The target is a hydrolase from Enterococcus.

Target sequence: MSNLRDYNQEAPIHHLIARHWDALKIEAVCRSLLAAVPKQQLENFLVADSLQREKVQAYFAAFKDQPLEYLHAQFHLFYQVAAPDDYNDLRGQLQLTFQADETAYTVLLGMARLGDQAKVEWRIFDI

Starting binder sequence: LSRRRIDRVLRRGFREILRLYRRNRNAPMNVEISIDFDTGDITVRIVIIERDDDGRIIRIIIMEIGPDD

Backbone model:
Amino acid sequence: MSNLRDYNQEAPIHHLIARHWDALKIEAVCRSLLAAVPKQQLENFLVADSLQREKVQAYFAAFKDQPLEYLHAQFHLFYQVAAPDDYNDLRGQLQLTFQADETAYTVLLGMARLGDQAKVEWRIFDI
Amino acid sequence: LSRRRIDRVLRRGFREILRLYRRNRNAPMNVEISIDFDTGDITVRIVIIERDDDGRIIRIIIMEIGPDD
């Protein structure tokens, strides 16, 4: 893995571009999450040892057996260019808006990027 | 919006990030990337904030691409 001292415009740009392509996968994650909520099948959307696991489950428990419709998502990545070695610990803030019956809801979720470059997953680590 | 156009914006944005980082080695530099997922459309916004050693903002660069850009 290259660090920033070896950083040139040609070679290390691939790692940064891949990071942002991974963020485009968030929309599919949102749609899959909203489809899983009515059945309370949240296990695959959570970071395994998250201290917030029960809080996420409690929030979505209100929508058990309730079909949800995706309305809108906004995903924010924020990082500082000063530490080249920790590209695999990327986190973002997801603002997800969905509809249950006639009411729209917005939830703010902390999303963590897991896995290697070939099998990137976004999972909830915070609510 | 085509993935090729989004890829061009991301590549250009990252080249600018690298250029600023090299030129300004002792200053922290923050990057925010916002992706807005409207129904059927994707908008990408890249904000690069260059700061001095005291945390004061020196320069802000904004790059945006939307569905029709």

Every structure and binding outcome here comes from a computed prediction, not a measurement.

## Design 1: Proline in the strand

Q: What does Met29→Pro do in the binder's first strand?

A: It is predicted to diminish binding. Met29 rests against target Val81 and shares a backbone hydrogen bond with it. Proline lacks a backbone NH and may disturb this strand pairing, though the new complex is too uncertain to tell. The starting design remains the current lead.

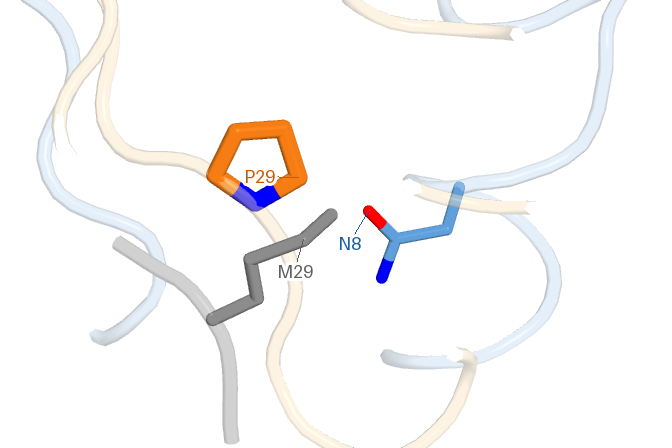
Met29→Pro near target Asn8, with the old binder overlaid on the new pose, the old side chain gray, the new one orange and target residues blue. The close-ups each come from a single predicted structure, whose polar contacts are dashed; only those that persist from model to model count as bonds in the text.

## Design 2: Isoleucine at 32

Q: How does Glu32→Ile fare, further along that strand?

A: It is predicted to bind far better and becomes the current lead. Glu32 hydrogen-bonds to target His76 and lies against target Phe78. Isoleucine keeps only the Phe78 contact, and among other changes binder Asn30 gains a hydrogen bond to target Gln80. A nonpolar, strand-favoring side chain plausibly suits the aromatic neighbor better than a charge does.

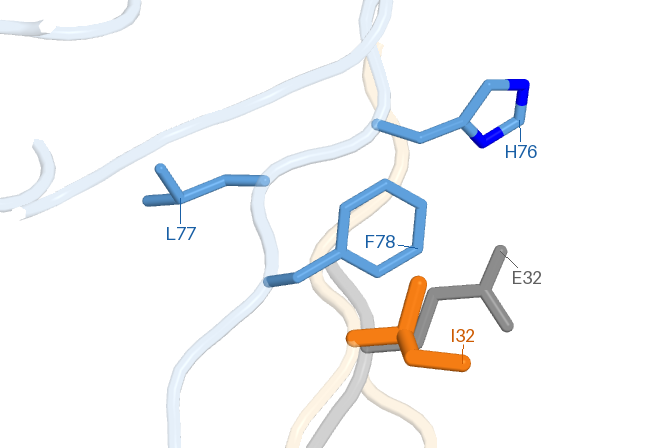
Glu32→Ile with target His76, Leu77 and Phe78.

## Design 3: Serine at 36

Q: What follows from Asp36→Ser at the strand's end?

A: Predicted binding is far worse, so Asp36 stays. The aspartate only grazes target His72, Ala73 and Gln74, and the serine version cannot be placed reliably. Such light contacts do not explain the loss.

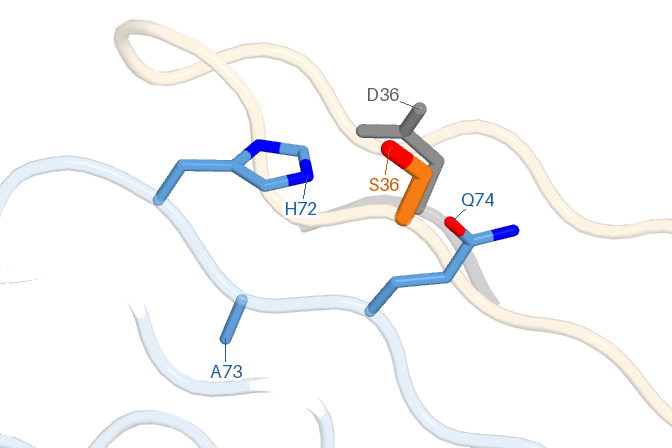
Asp36→Ser with target His72, Ala73 and Gln74.

## Design 4: Tyrosine at 14

Q: Does Phe14→Tyr, in the binder's first helix, make a difference?

A: Predicted binding is about the same, and the current lead stands. Phenylalanine touches target Ile13, Leu16, Ile17 and His20, while the more polar tyrosine keeps only Ile17. The binder's own Ile17 picks up target Ile13, which may partly compensate.

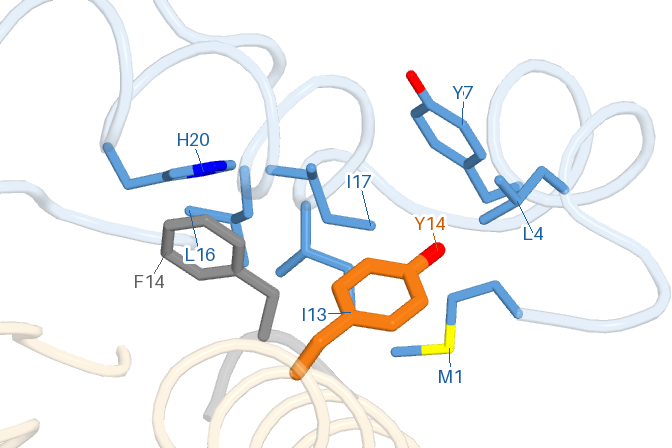
Phe14→Tyr with target residues including Ile13, Leu16, Ile17 and His20.

## Design 5: Two rings in the strand

Q: What happens with Val31→Trp + Ser34→His?

A: The pair is predicted to bind far worse and is dropped. In the current lead, Val31 meets target Tyr79 through both backbone and side chain, and Ser34 hydrogen-bonds to target His76. Bulky rings could crowd the paired strands, but no trustworthy pose emerges and neither substitution can be singled out.

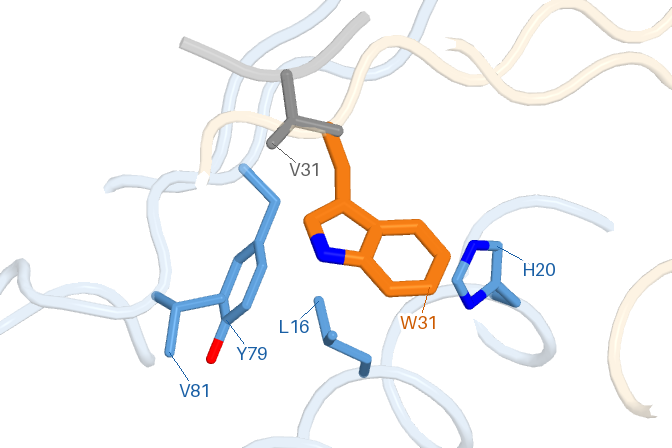
Val31→Trp with target Leu16, His20, Tyr79 and Val81.

## Design 6: Helix positions 7 and 15

Q: How does the helix take Asp7→Glu + Arg15→Leu?

A: Together they are predicted to boost binding, and both join Ile32 in the current lead. Asp7 hardly reaches target Trp21, whereas the longer glutamate settles against it. Position 15 trades a salt bridge with target Glu10 for nonpolar contact with target Ile13. Better packing may be the reason, though either substitution could supply the gain.

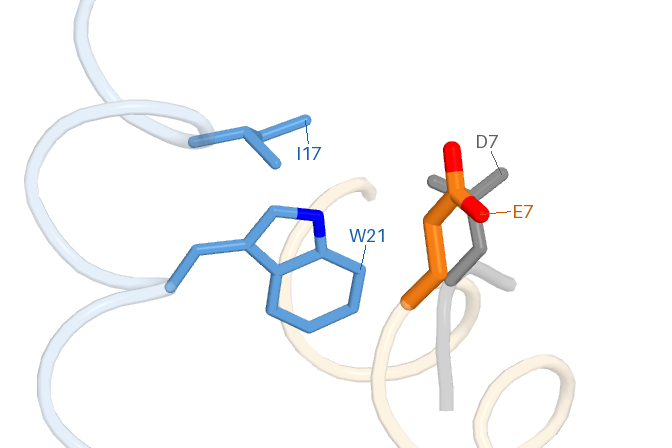
Asp7→Glu with target Ile17 and Trp21.

## Design 7: Strand and loop

Q: What comes of Ser34→Ala + Phe37→Tyr, in the strand and the loop after it?

A: Predicted binding falls sharply, and neither is kept. Ala34 touches target His76 but cannot make serine's hydrogen bond. Tyr37 retains the contacts with target Leu24, Ile26, Glu27 and Ala73, and adds hydrogen bonds to target Ala23 and Tyr70. The cost could lie in the lost His76 bond or in accommodating the new hydroxyl.

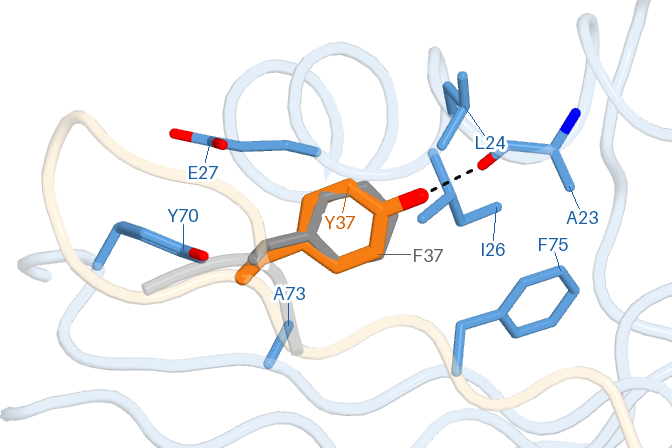
Phe37→Tyr with target residues including Ala23, Ile26, Glu27, Tyr70 and Ala73.

## Design 8: Leucine at 31

Q: What does one extra carbon, through Val31→Leu, do in the strand?

A: The design is predicted to bind far worse, so valine stays. Leucine preserves the backbone bond and packing with target Tyr79, and also reaches target Leu16 and Val81. Extra contacts need not mean a better fit: compact valine, branched next to the backbone, probably suits this strand site better.

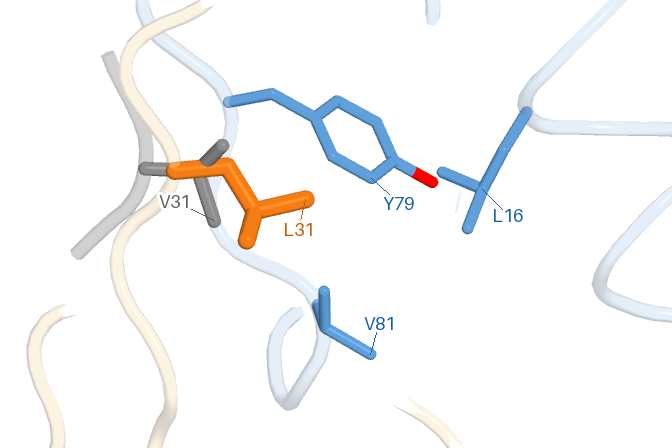
Val31→Leu with target Leu16, Tyr79 and Val81.

## Design 9: Lysine at 6

Q: How does Ile6→Lys play out early in the helix?

A: It is predicted to diminish binding and is set aside. Isoleucine sits against target Trp21 and Leu24, while lysine merely brushes Leu24. A charged side chain seems a poor cover for this hydrophobic patch.

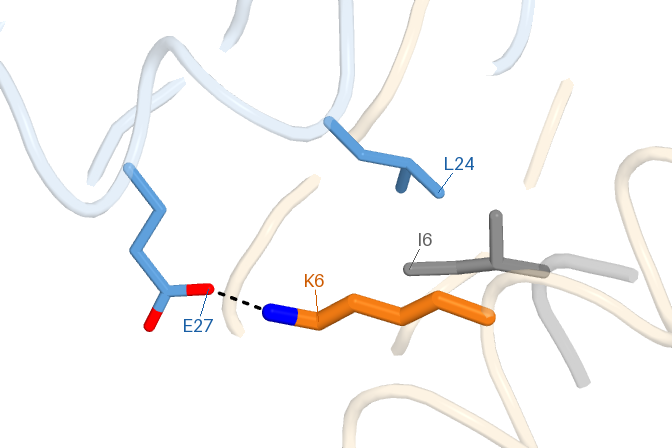
Ile6→Lys with target Leu24 and Glu27, the old binder overlaid on the new pose.

## Design 10: Lysine at 33

Q: And what about Ile33→Lys, in mid-strand?

A: Binding is predicted to be much weaker, leaving the current lead in place. Lysine keeps the backbone bond and packing with target Leu77, but leaves target His20 for Leu16 and Tyr79. The binder helix also rearranges its contacts, with Glu7 losing target Trp21. Partly burying a charge is a likely cost.

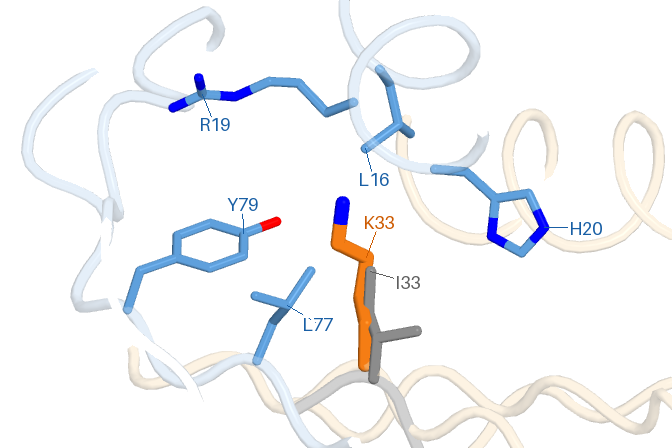
Ile33→Lys with target Leu16, Arg19, His20, Leu77 and Tyr79.

## Design 11: A charge reversal

Q: Does Arg8→Glu in the helix matter?

A: It is predicted to bind worse, so Arg8 stays. Neither side chain holds a lasting contact with the target, and although binder Phe14 gains target Ile13, the contacts leave this result unexplained.

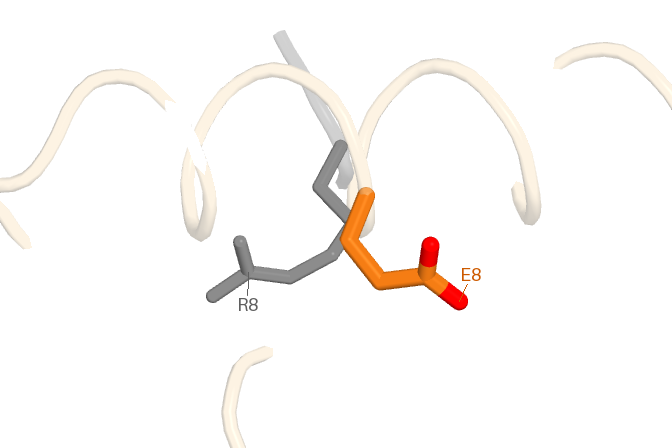
Arg8→Glu, with no target residue near enough to draw.

## Design 12: Tyrosine at 29

Q: What is the effect of Met29→Tyr in the strand?

A: It is predicted to diminish binding greatly and is discarded. Tyrosine keeps the backbone bond to target Val81 and adds packing there, but the binder shifts. Its Glu7 loses target Trp21 and its Phe14 loses target Ile17 as other helix contacts form. Fitting the ring may pull the helix out of a better position.

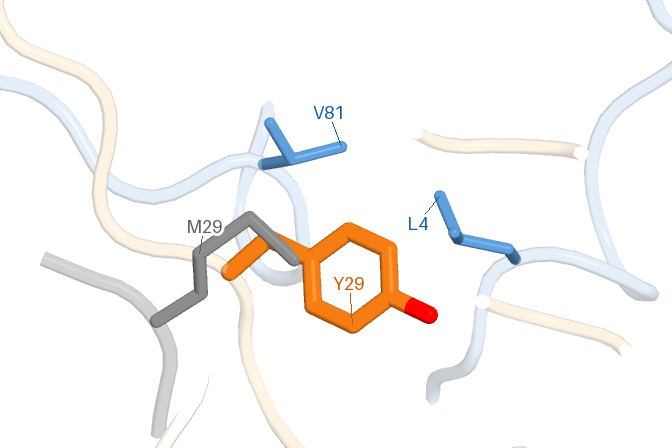
Met29→Tyr with target Leu4 and Val81.

## Design 13: Two smaller side chains

Q: Where does Ile33→Thr + Asp38→Ala, in the strand and following loop, take the design?

A: Predicted binding is essentially unchanged, and the current lead holds. Thr33 keeps the backbone bond to target Leu77 but loses the packing there, while adding hydrogen bonds to target His20 and Tyr79. Ala38 touches target His72 as aspartate does. The new bonds may offset lost packing, although the two substitutions could also mask each other.

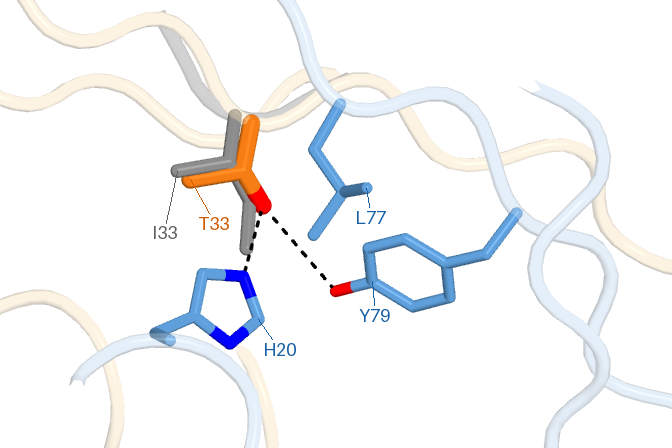
Ile33→Thr with target His20, Leu77 and Tyr79.

## Design 14: Threonine at 14

Q: What does Phe14→Thr do in the helix?

A: It is predicted to bind better and is carried into the current lead. Threonine gives up target Leu16, still touches target Ile17 and hydrogen-bonds to target His20. Binder Ile17 and Leu18 gain contacts with target Ile17 and His14 respectively, and binder Arg22 forms a salt bridge with target Glu10. Since tyrosine brought no gain, the advantage may be a hydroxyl on a side chain small enough to let the helices settle together.

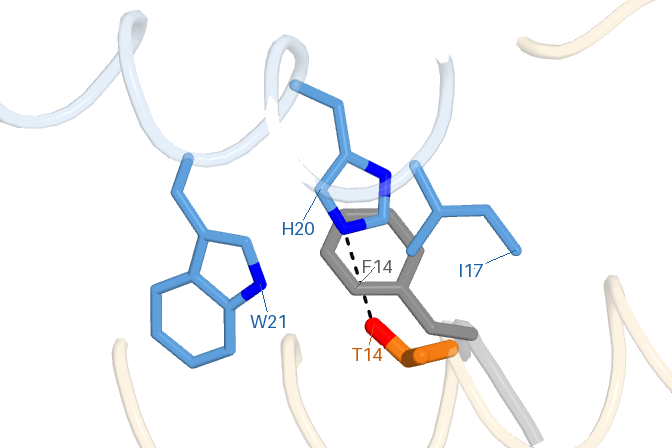
Phe14→Thr with target Ile17, His20 and Trp21, the old binder overlaid on the new pose.

## Design 15: Tyrosine at 17

Q: How does the binder respond to Ile17→Tyr, one helical turn along?

A: Predicted binding declines, so isoleucine is retained. It lies against Ile13 and Ile17 of the target helix, whereas tyrosine reaches to target Val81 and the backbone of Ala82 and Ala83. The binder moves, and its Leu10 loses target Trp21 and Leu24, which may outweigh the new hydrogen bonds.

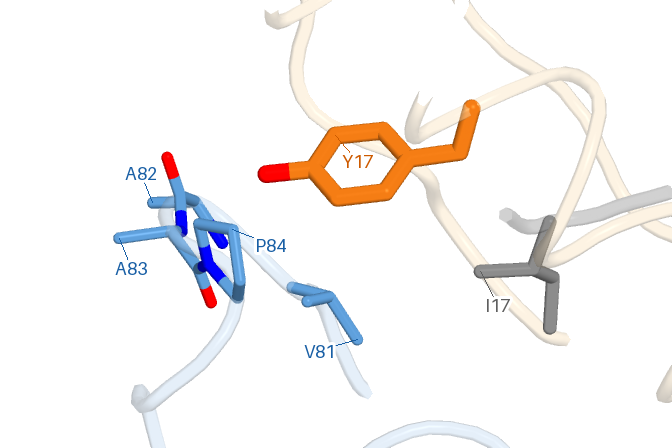
Ile17→Tyr with target Val81, Ala82, Ala83 and Pro84, the old binder overlaid on the new pose.

## Design 16: An isomer at 33

Q: What does Ile33→Leu change in the strand?

A: It is predicted to bind worse and is not adopted. Both isomers touch target His20 and Leu77 and make the same backbone bond, but binder Ile17 and Leu18 lose contacts with the target helix. Branching next to the backbone, which isoleucine shares with threonine, may matter here.

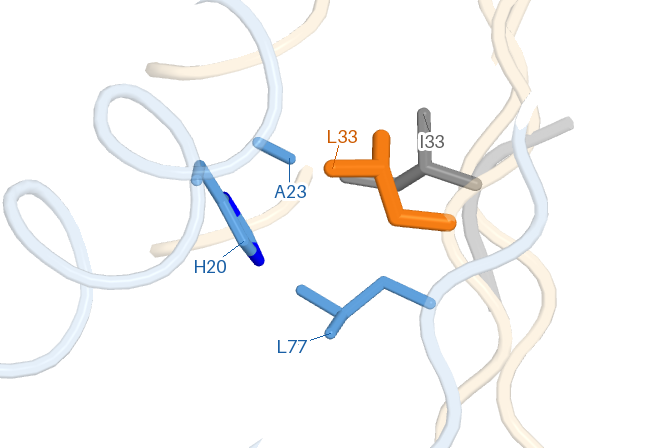
Ile33→Leu with target His20, Ala23 and Leu77.

## Design 17: Both ends of the helix

Q: How does Ile6→Phe + Tyr21→Val turn out?

A: The combination is predicted to bind far worse and is dropped. Phe6 extends from target Leu24 to His20 and Trp21, while Val21 loses tyrosine's contact with target Ile13 and scarcely reaches target Val81. Binder Arg22 also loses its salt bridge. Added bulk at one end, lost coverage at the other, or both could be responsible.

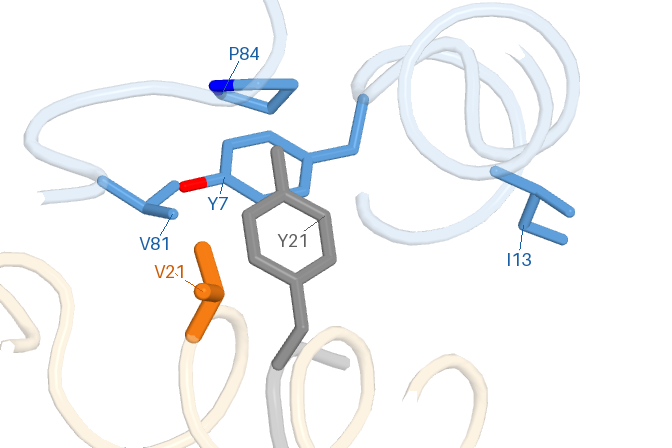
Tyr21→Val with target Tyr7, Ile13, Val81 and Pro84.

## Design 18: Methionine at 31

Q: What does a flexible side chain, through Val31→Met, do in the strand?

A: Predicted binding drops steeply, and valine remains. Methionine keeps both interactions with target Tyr79 and adds target Leu16, but the pose changes. Binder Leu10 loses target Trp21 and Leu24, and binder Thr14 loses target Ile17. As with leucine, a longer side chain seems to fit poorly.

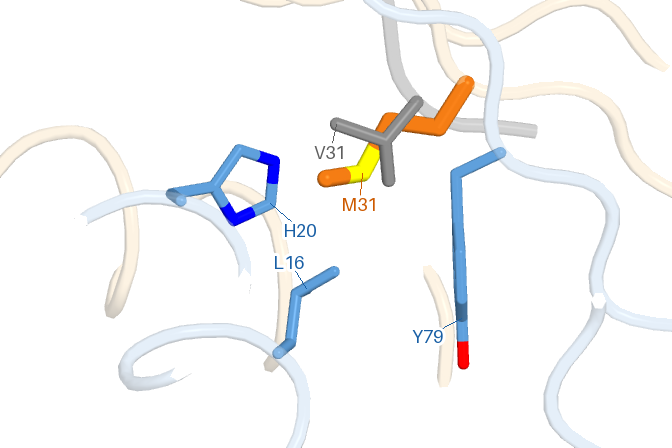
Val31→Met with target Leu16, His20 and Tyr79.

## Design 19: Revisiting position 36

Q: How does Asp36→Ser fare now that the helix has changed?

A: It is again predicted to bind far worse and is rejected. Here Asp36 touches and hydrogen-bonds to target Gln74, which serine only skims. That loss may contribute, but it cannot be the whole explanation, since Asp36 lacks this bond in the comparison for design 3.

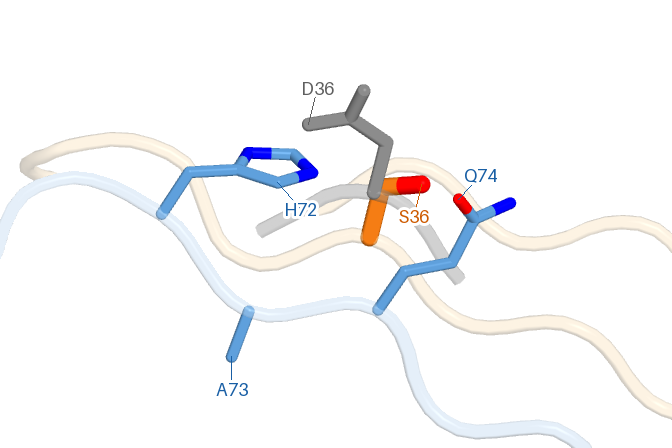
Asp36→Ser with target His72, Ala73 and Gln74.

## What this target wants

The best design overall is design 14, carrying Asp7→Glu + Phe14→Thr + Arg15→Leu + Glu32→Ile. It is predicted to bind far better than the start, with a confidently modelled interface.

Final binder sequence: LSRRRIERVLRRGTLEILRLYRRNRNAPMNVIISIDFDTGDITVRIVIIERDDDGRIIRIIIMEIGPDD

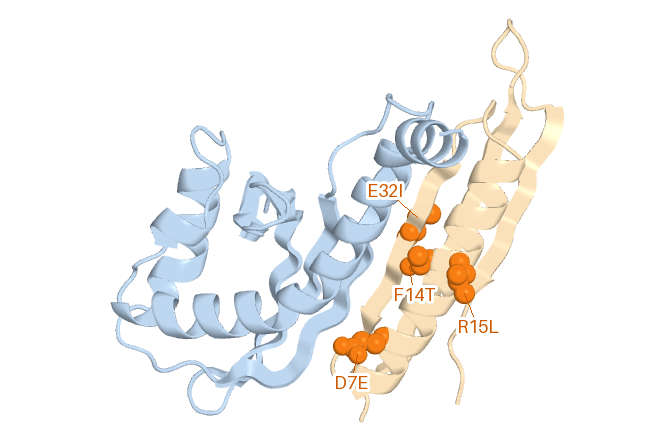
The final complex, with the target pale blue, the binder pale orange and side chains that differ from the start as orange spheres.

The predictions favor a binder that pairs a strand with the target's strand and lays a helix along its helix. The backbones of binder residues 29, 31, 33, 35 and 37 bond to target Val81, Tyr79, Leu77, Phe75 and Ala73 respectively. Side chains branched next to the backbone do best in the middle of this stretch: Val31, Ile33 and a nonpolar Ile32. Met29 and Asp36 are preferred to the alternatives tried, and Ser34 and Phe37 are worth keeping, though they were changed only in paired substitutions.

On the binder helix, the predictions favor hydrophobic Ile6 and Leu10, with Glu7 alongside, over target Trp21 and Leu24. A small, polar Thr14 faces target His20, while binder Ile17, Leu18 and Tyr21 cover the patch around target Ile13. Binder Arg22 and nearby Arg25 pair with target Glu10.

The predictions argue against lysine at binder positions 6 and 33, leucine at 33, larger side chains at 31, proline or tyrosine at 29, tyrosine at 17, serine at 36 and glutamate at 8. They also caution against gaining contacts at one position at the expense of the helix's fit elsewhere.